The target is the UPF0342 protein GX348_00890, from Negativicutes.

Target sequence: MNIYDKAHELAKALKSSDEYRSFLVAKQAIDNDEQAKKMVKDFILKQMEIEYEIMSGKPEDKAKSEQIQQMYDLIAYNAKARDFLQAHMRFQRIMADVYKIIGESVAEGLDLFAKE

Starting minibinder sequence: SNLTDDELLFALQFAGNIVKEVIANGGKTRTADLKEALAIFQQIAAEAKDKDIKRLAEMIVELTKKQLAQ

Predicted starting complex, target first:
Amino acid sequence: MNIYDKAHELAKALKSSDEYRSFLVAKQAIDNDEQAKKMVKDFILKQMEIEYEIMSGKPEDKAKSEQIQQMYDLIAYNAKARDFLQAHMRFQRIMADVYKIIGESVAEGLDLFAKE
Amino acid sequence: SNLTDDELLFALQFAGNIVKEVIANGGKTRTADLKEALAIFQQIAAEAKDKDIKRLAEMIVELTKKQLAQ
Repeated sequence: MNIYDKAHELAKALKSSDEYRSFLVAKQAIDNDEQAKKMVKDFILKQMEIEYEIMSGKPEDKAKSEQIQQMYDLIAYNAKARDFLQAHMRFQRIMADVYKIIGESVAEGLDLFAKE
Repeated sequence: SNLTDDELLFALQFAGNIVKEVIANGGKTRTADLKEALAIFQQIAAEAKDKDIKRLAEMIVELTKKQLAQ
């Protein structure tokens, strides 16, 4: 069995997963609501900004933490935005887990100085 | 190349998980993964029409370059 057959099987499994199917349903429900889409997009971007600022050594910005909490609260009261954010995060986690499984399996061969 | 800003955001999050994992594991493991992620971030920064997506991608490019330079 060649590696490309297995890759296609994985792609089919991901496409048929509850996580991906739920994400597609939530995406279809929000597609015609530009305000809800913007709420979720702005939240995701702010969350990533805060994460990467912290990873780059910047101290926690309390004002930004309060802002993102307020943004999350608004999303929680909007059923389309809430459902989409939840489905989006679940699907992102599955994708990250699959990538981690693959990467850990071949980590020694992918890094010339493997091991740390 | 003709990806929407929503598709670019998804790609940014996915590739960002690679950088977060490598940094959490001490930074030198999986250099090939960091190089692949860097290429993705650079493409996103070049193609994104949304200013916030572009700015975030550029910030992550600089962080990833720092990790590769160690």

All structures and binding outcomes described here were predicted by computation, and none was measured in an experiment.

## Variant 1: N17L/I18K/D50Y

The first variant combined three edits, N17L/I18K/D50Y. In binder helix 1, N17 rested against target A96 and I18 against target Y99, while the loop residue D50 formed a salt bridge with target K41.

In this binder, the edits reduced predicted binding, so the starting design was retained. The variant could not be placed reliably on the target, leaving no new contacts to interpret. Putting a charge at a hydrophobic contact or removing the salt bridge may have hurt, but no single edit can be blamed.

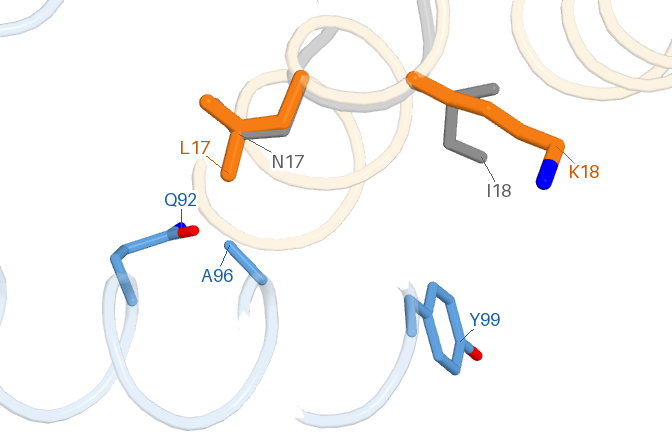
N17L and I18K near target Q92, A96 and Y99, with old side chains in gray, new ones in orange and target residues in blue. The close-ups each come from a single predicted structure, whose polar contacts are dashed; a bond that most other predictions lack is treated as absent in the text.

## Variant 2: R55K

R55K exchanged one positive side chain for another in binder helix 3, where arginine formed a salt bridge with target E49.

Predicted affinity after the edit was essentially unchanged, and R55 stayed. The lysine made no lasting contact with the target, which suggests that this bridge contributed little.

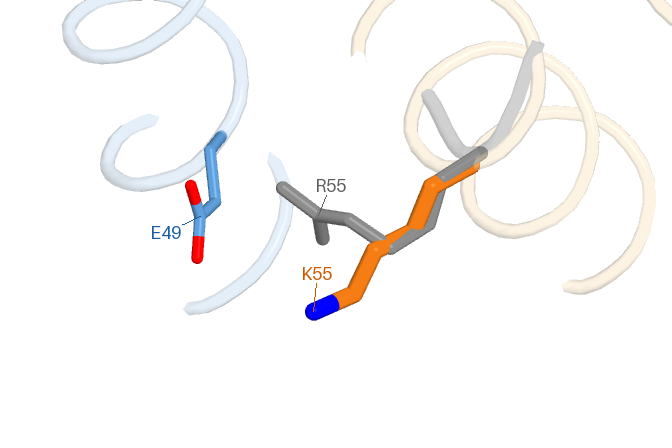
R55K beside target E49.

## Variant 3: K28P

K28P replaced a binder loop lysine that had no stable contact with the target.

The variant's predicted affinity was higher than that of the best design so far, and the edit was carried forward. P28 and its neighbor T29 both settled against target A107, and binder F14 gained a backbone hydrogen bond with target Q92. Binder Q13 and N17 lost their contacts with target M48 and A96, respectively, while binder E21 no longer sat near the like charge of target E104. Proline restricts the backbone, so it may have held the loop in a shape that seated the binder better.

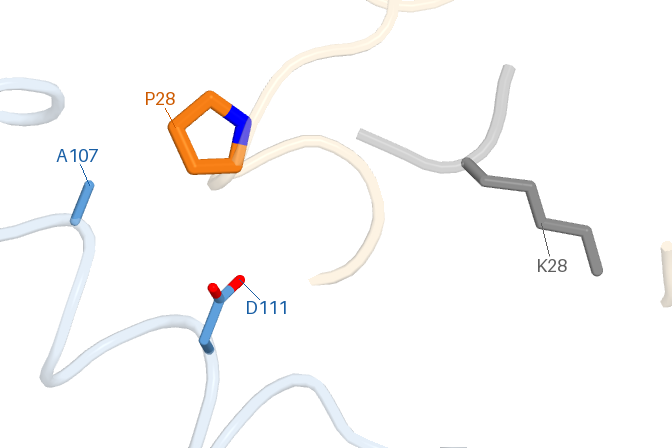
K28P near target A107 and D111, with the old binder superimposed on the new pose.

## Variant 4: I60Y

I60Y put an aromatic ring in binder helix 3, where isoleucine had leaned on target Y52.

The edit greatly boosted predicted binding and was kept. Y60 lay against target M48, Y52 and M55 and hydrogen-bonded to the backbone of the first two. Nearby contacts shifted too: binder F10 reached target M95, for example, while binder G16 lost its backbone hydrogen bond to target Y52. The larger ring probably filled space among the methionines and tyrosine that isoleucine could not reach.

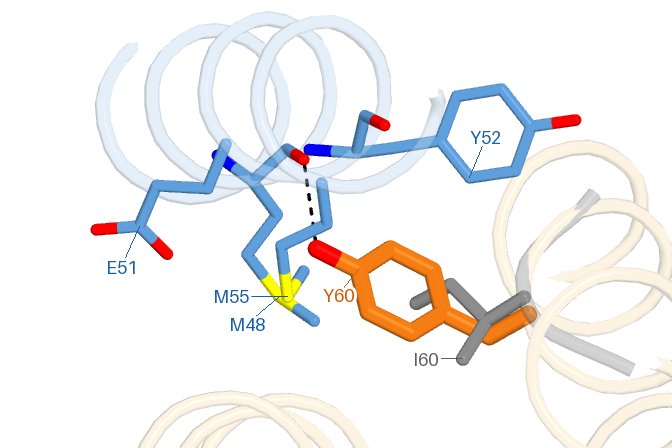
I60Y among target M48, E51, Y52 and M55.

## Variant 5: Q13V/E36F/L56I

Q13V/E36F/L56I altered all three binder helices. Q13 had touched target I44, M48 and Q92 and hydrogen-bonded to Q47 and H88. Binder E36 only grazed target Y99, and binder L56 sat against target L45, M48 and E49.

Predicted affinity improved, and all three edits were carried forward. V13 contacted target H88 and Q92, F36 lay against target Y99, and I56 kept the leucine's partners. Added hydrophobic contact at Y99 may have helped, as may the compact valine, but their contributions were not separated.

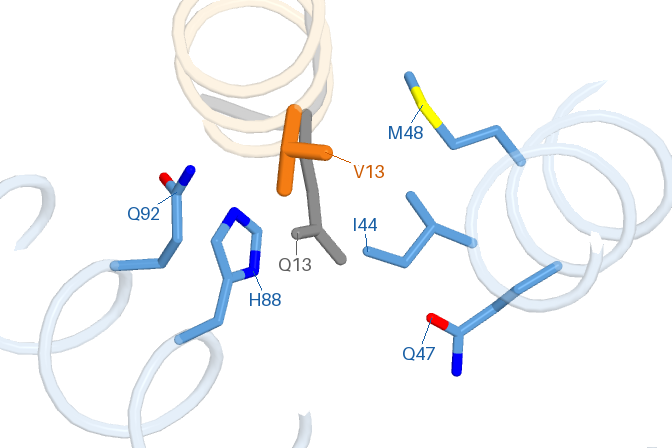
Q13V with target I44, Q47, M48, H88 and Q92.

## Variant 6: A32Q

A32Q lengthened a residue in binder helix 2 that had no consistent target partner.

Computed affinity was similar to that of the best design so far, and the edit was dropped. Q32 reached target L110, but a flexible polar side chain presumably gains little from lying against a leucine.

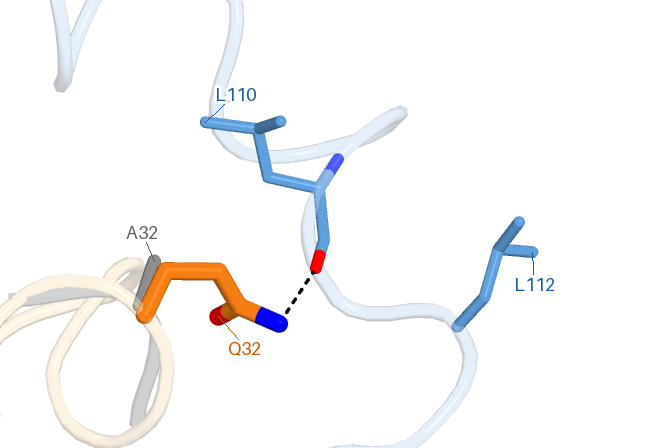
A32Q near target L110 and L112.

## Variant 7: F36L

F36L replaced the binder ring resting on target Y99 with a smaller, aliphatic side chain.

The edit did not appreciably alter predicted binding, so F36 remained. Leucine also met Y99, suggesting that this contact did not require an aromatic ring.

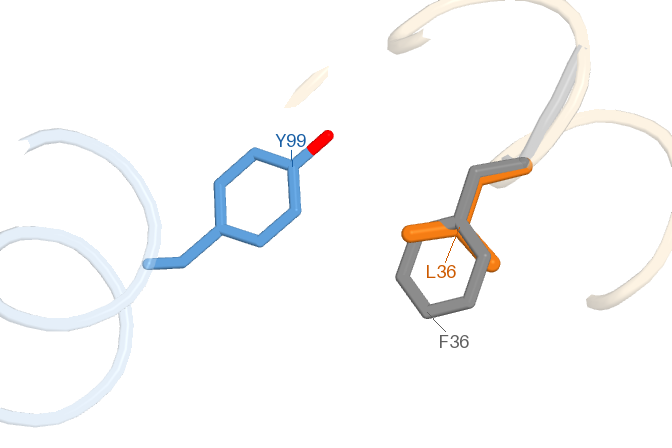
F36L beside target Y99.

## Variant 8: A32I/R55L/Y60F

A32I/R55L/Y60F made three binder positions more hydrophobic. A32 had no regular partner, R55 paired with target E49, and Y60 combined ring packing with hydrogen bonds to the target backbone.

Modelled affinity after these edits was about the same, and none was kept. I32 only brushed target L110 and A114, and L55 lost hold of E49. F60 still contacted target M48, Y52 and M55, without the hydrogen bonds. This suggests that the ring mattered more than the hydroxyl at position 60, although the combined edits could have offset one another.

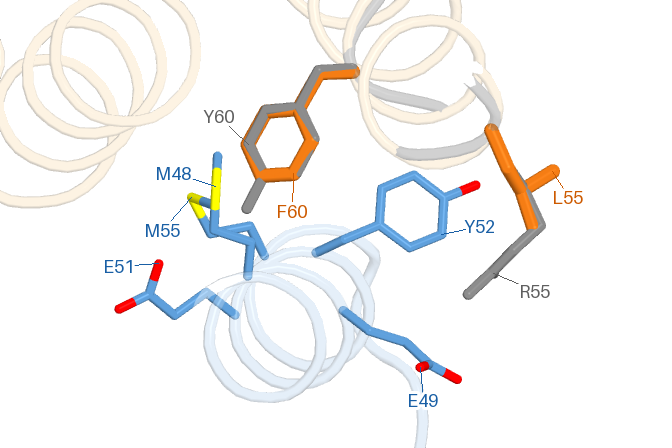
Y60F and R55L with target M48, E49, E51, Y52 and M55.

## Variant 9: E21D

E21D shortened an acidic side chain in binder helix 1 that formed a salt bridge with target K100.

The variant's expected affinity was close to that of the best design so far, which kept E21. Aspartate preserved the bridge, perhaps because the flexible lysine could accommodate either length.

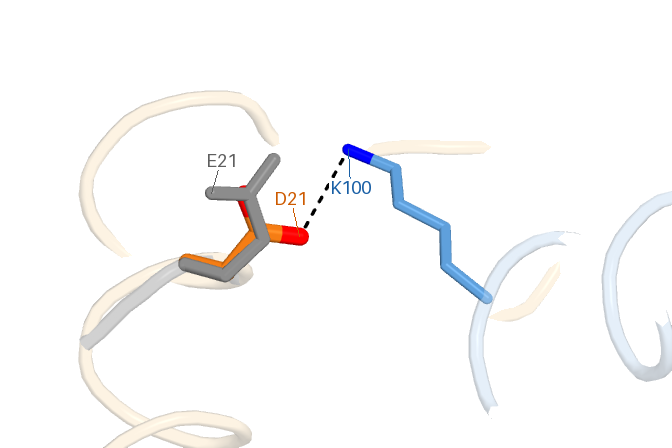
E21D beside target K100.

## Variant 10: K20G/E62I/Q70F

K20G/E62I/Q70F replaced three polar binder residues. K20 had touched target M55 and formed a salt bridge with target E51, E62 had hydrogen-bonded to target Y52, and the terminal Q70 had no settled contact.

Together, the edits made little difference to predicted binding and were set aside. G20, I62 and F70 only skimmed target M55, Y52 and K115, respectively. The lost polar contacts may have been worth little in competition with water, though compensation among the edits is also possible.

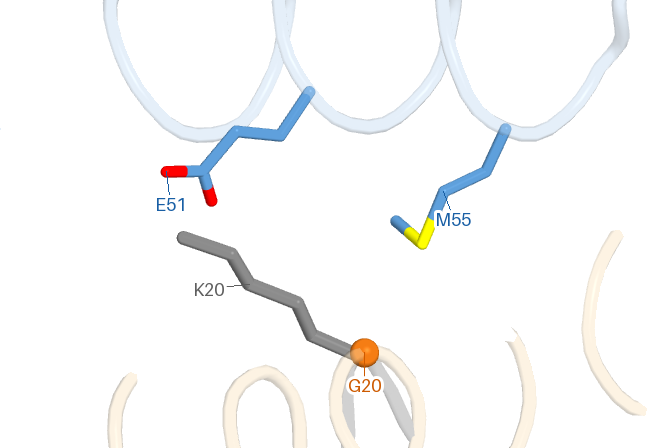
K20G near target E51 and M55.

## Variant 11: D33L

D33L replaced an aspartate in binder helix 2 that both touched target Y99 and hydrogen-bonded to it.

Predicted affinity after this edit was reduced, and D33 was retained. Leucine still lay against Y99, but its side chain could not accept a hydrogen bond. Because the edit came alone, the loss of that bond is a likely explanation.

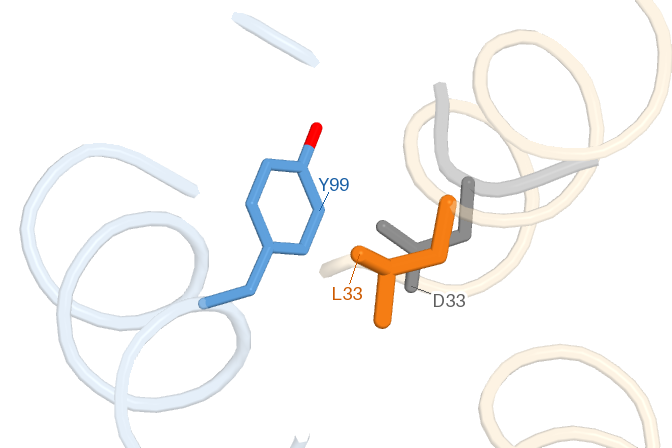
D33L beside target Y99.

## Variant 12: F36Y

F36Y added a hydroxyl to the binder ring that contacted target Y99.

Compared with the best design so far, the variant had similar computed affinity and was not adopted. Y36 kept the same partner. Phenylalanine, leucine and tyrosine all fared alike here, so a reasonably large nonpolar surface seemed sufficient.

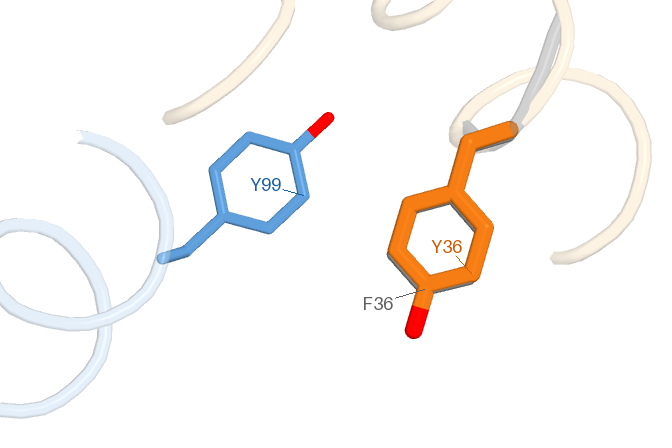
F36Y beside target Y99.

## Variant 13: K35E

K35E reversed a charge in binder helix 2, at a position with no persistent target contact.

The edit left predicted binding much as it was, and K35 stayed. Glutamate found no steady partner either, which probably explains why the sign of the charge mattered so little.

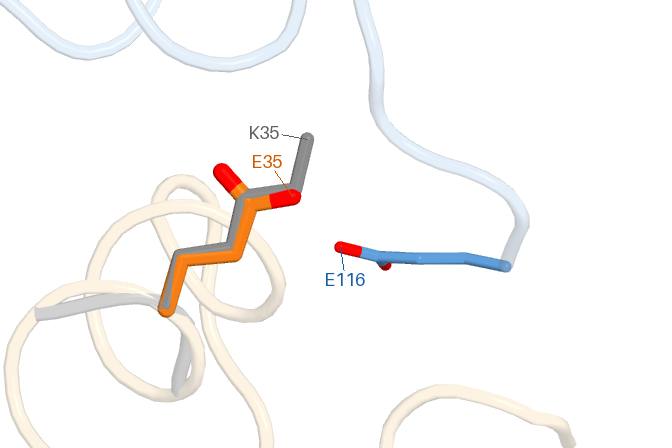
K35E with target E116.

## Variant 14: D6M

D6M removed a charge from binder helix 1, where aspartate formed a salt bridge with target K37 but also sat near the negative target D31.

Modelled affinity was effectively unchanged, and the edit was not kept. M6 lay against target K37 and F84. Losing an attraction may have balanced the new packing and the relief from repulsion.

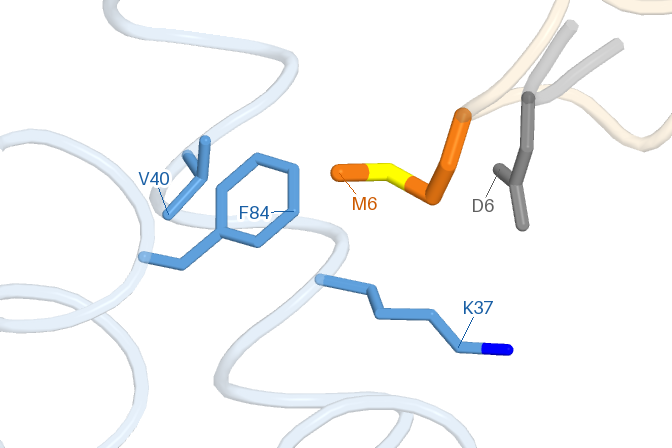
D6M near target K37, V40 and F84.

## Variant 15: L68W

L68W placed a bulky ring near the end of binder helix 3, where leucine had not engaged the target.

Predicted affinity was comparable to that of the best design so far, so L68 remained. Tryptophan also made no stable contact, apparently lying too far from the target for its size to matter.

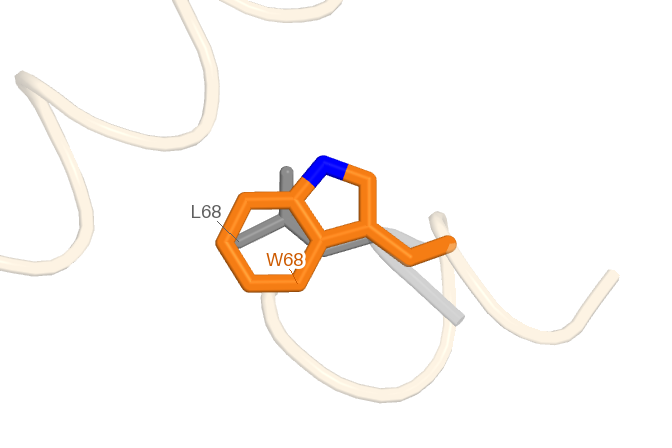
L68W, with no target residue close enough to be drawn.

## Variant 16: I53V

I53V trimmed a side chain in binder helix 3 that rested on target L45.

The edit had no clear effect on computed binding, and I53 was retained. Valine still reached L45, so the smaller branched side chain appeared adequate. Elsewhere, binder D6 switched its salt bridge from target K37 to K27.

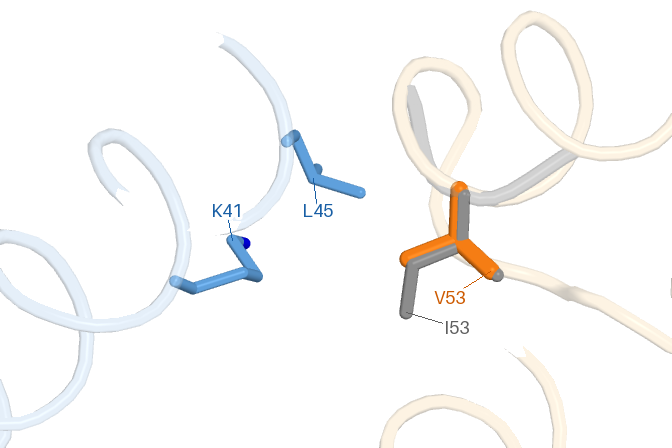
I53V near target K41 and L45.

## Variant 17: G16Y

G16Y introduced a large side chain into binder helix 1, where glycine made only glancing contact with target M48.

Expected affinity stayed about level, and the edit was dropped. Y16 contacted target M48 and E51, and binder T29 reached target L110, but binder K20 no longer packed against E51. The ring may have traded one contact for another with little net gain.

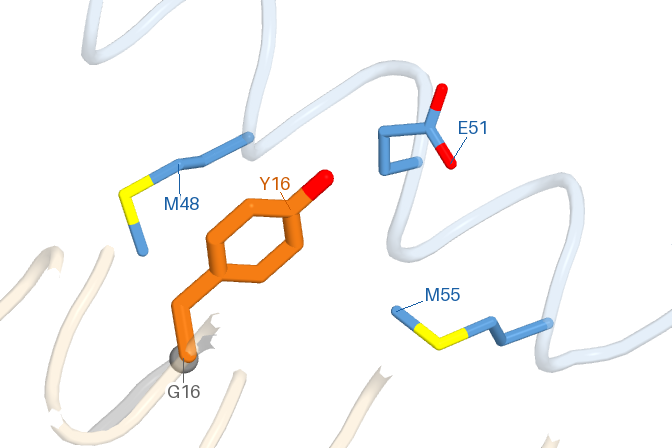
G16Y with target M48, E51 and M55.

## Variant 18: I18V

I18V shortened a hydrophobic side chain in binder helix 1 that lay against target Y99.

The variant roughly matched the best design so far in predicted affinity, and I18 stayed. Valine maintained the contact, and binder F14 gained one with target A96. A slightly smaller nonpolar residue thus seemed to fit as well.

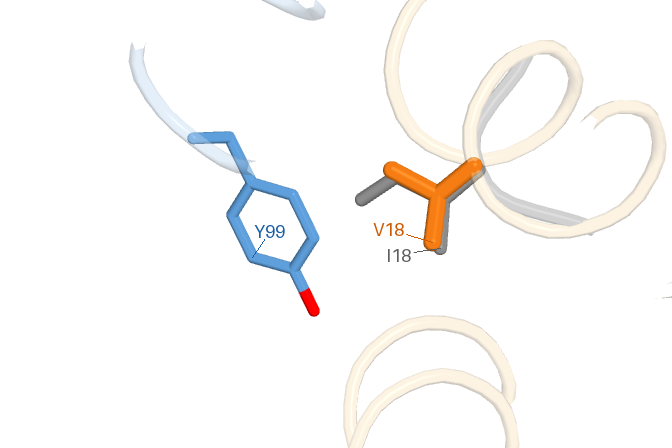
I18V beside target Y99.

## The final design and what the target favors

The best design overall carried Q13V/K28P/E36F/L56I/I60Y. It was predicted to bind far better than the start, and its interface was modelled with confidence.

Final sequence: SNLTDDELLFALVFAGNIVKEVIANGGPTRTADLKFALAIFQQIAAEAKDKDIKRIAEMYVELTKKQLAQ

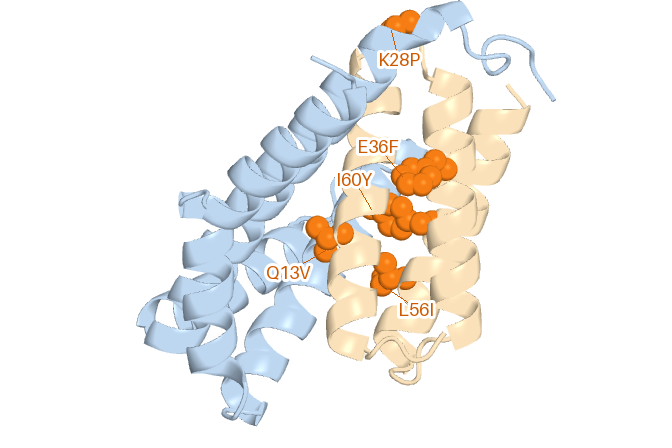
The final complex, with the target in pale blue, the binder in pale orange and side chains that differ from the start as orange spheres.

The predictions most strongly favor an aromatic residue at binder position 60, set against target M48, Y52 and M55. Tyrosine gave the large gain, and phenylalanine appeared acceptable in a combined variant. They also favor proline at binder position 28, next to target A107.

Around target Y99, they favor a hydrogen-bonding aspartate at binder position 33, with nonpolar packing from positions 18 (isoleucine or valine) and 36 (phenylalanine, leucine or tyrosine). Binder V13, F36 and I56 were favored as a group. Further hydrophobic contacts came from binder L9, F10, L12, F14 and L63, whose importance was not tested.

The predictions argue against replacing binder D33 with a nonpolar residue such as leucine, and against the combination N17L/I18K/D50Y. They offer little reason to add bulk at the interface margins or to adjust the salt bridges at binder positions 6, 21 and 55.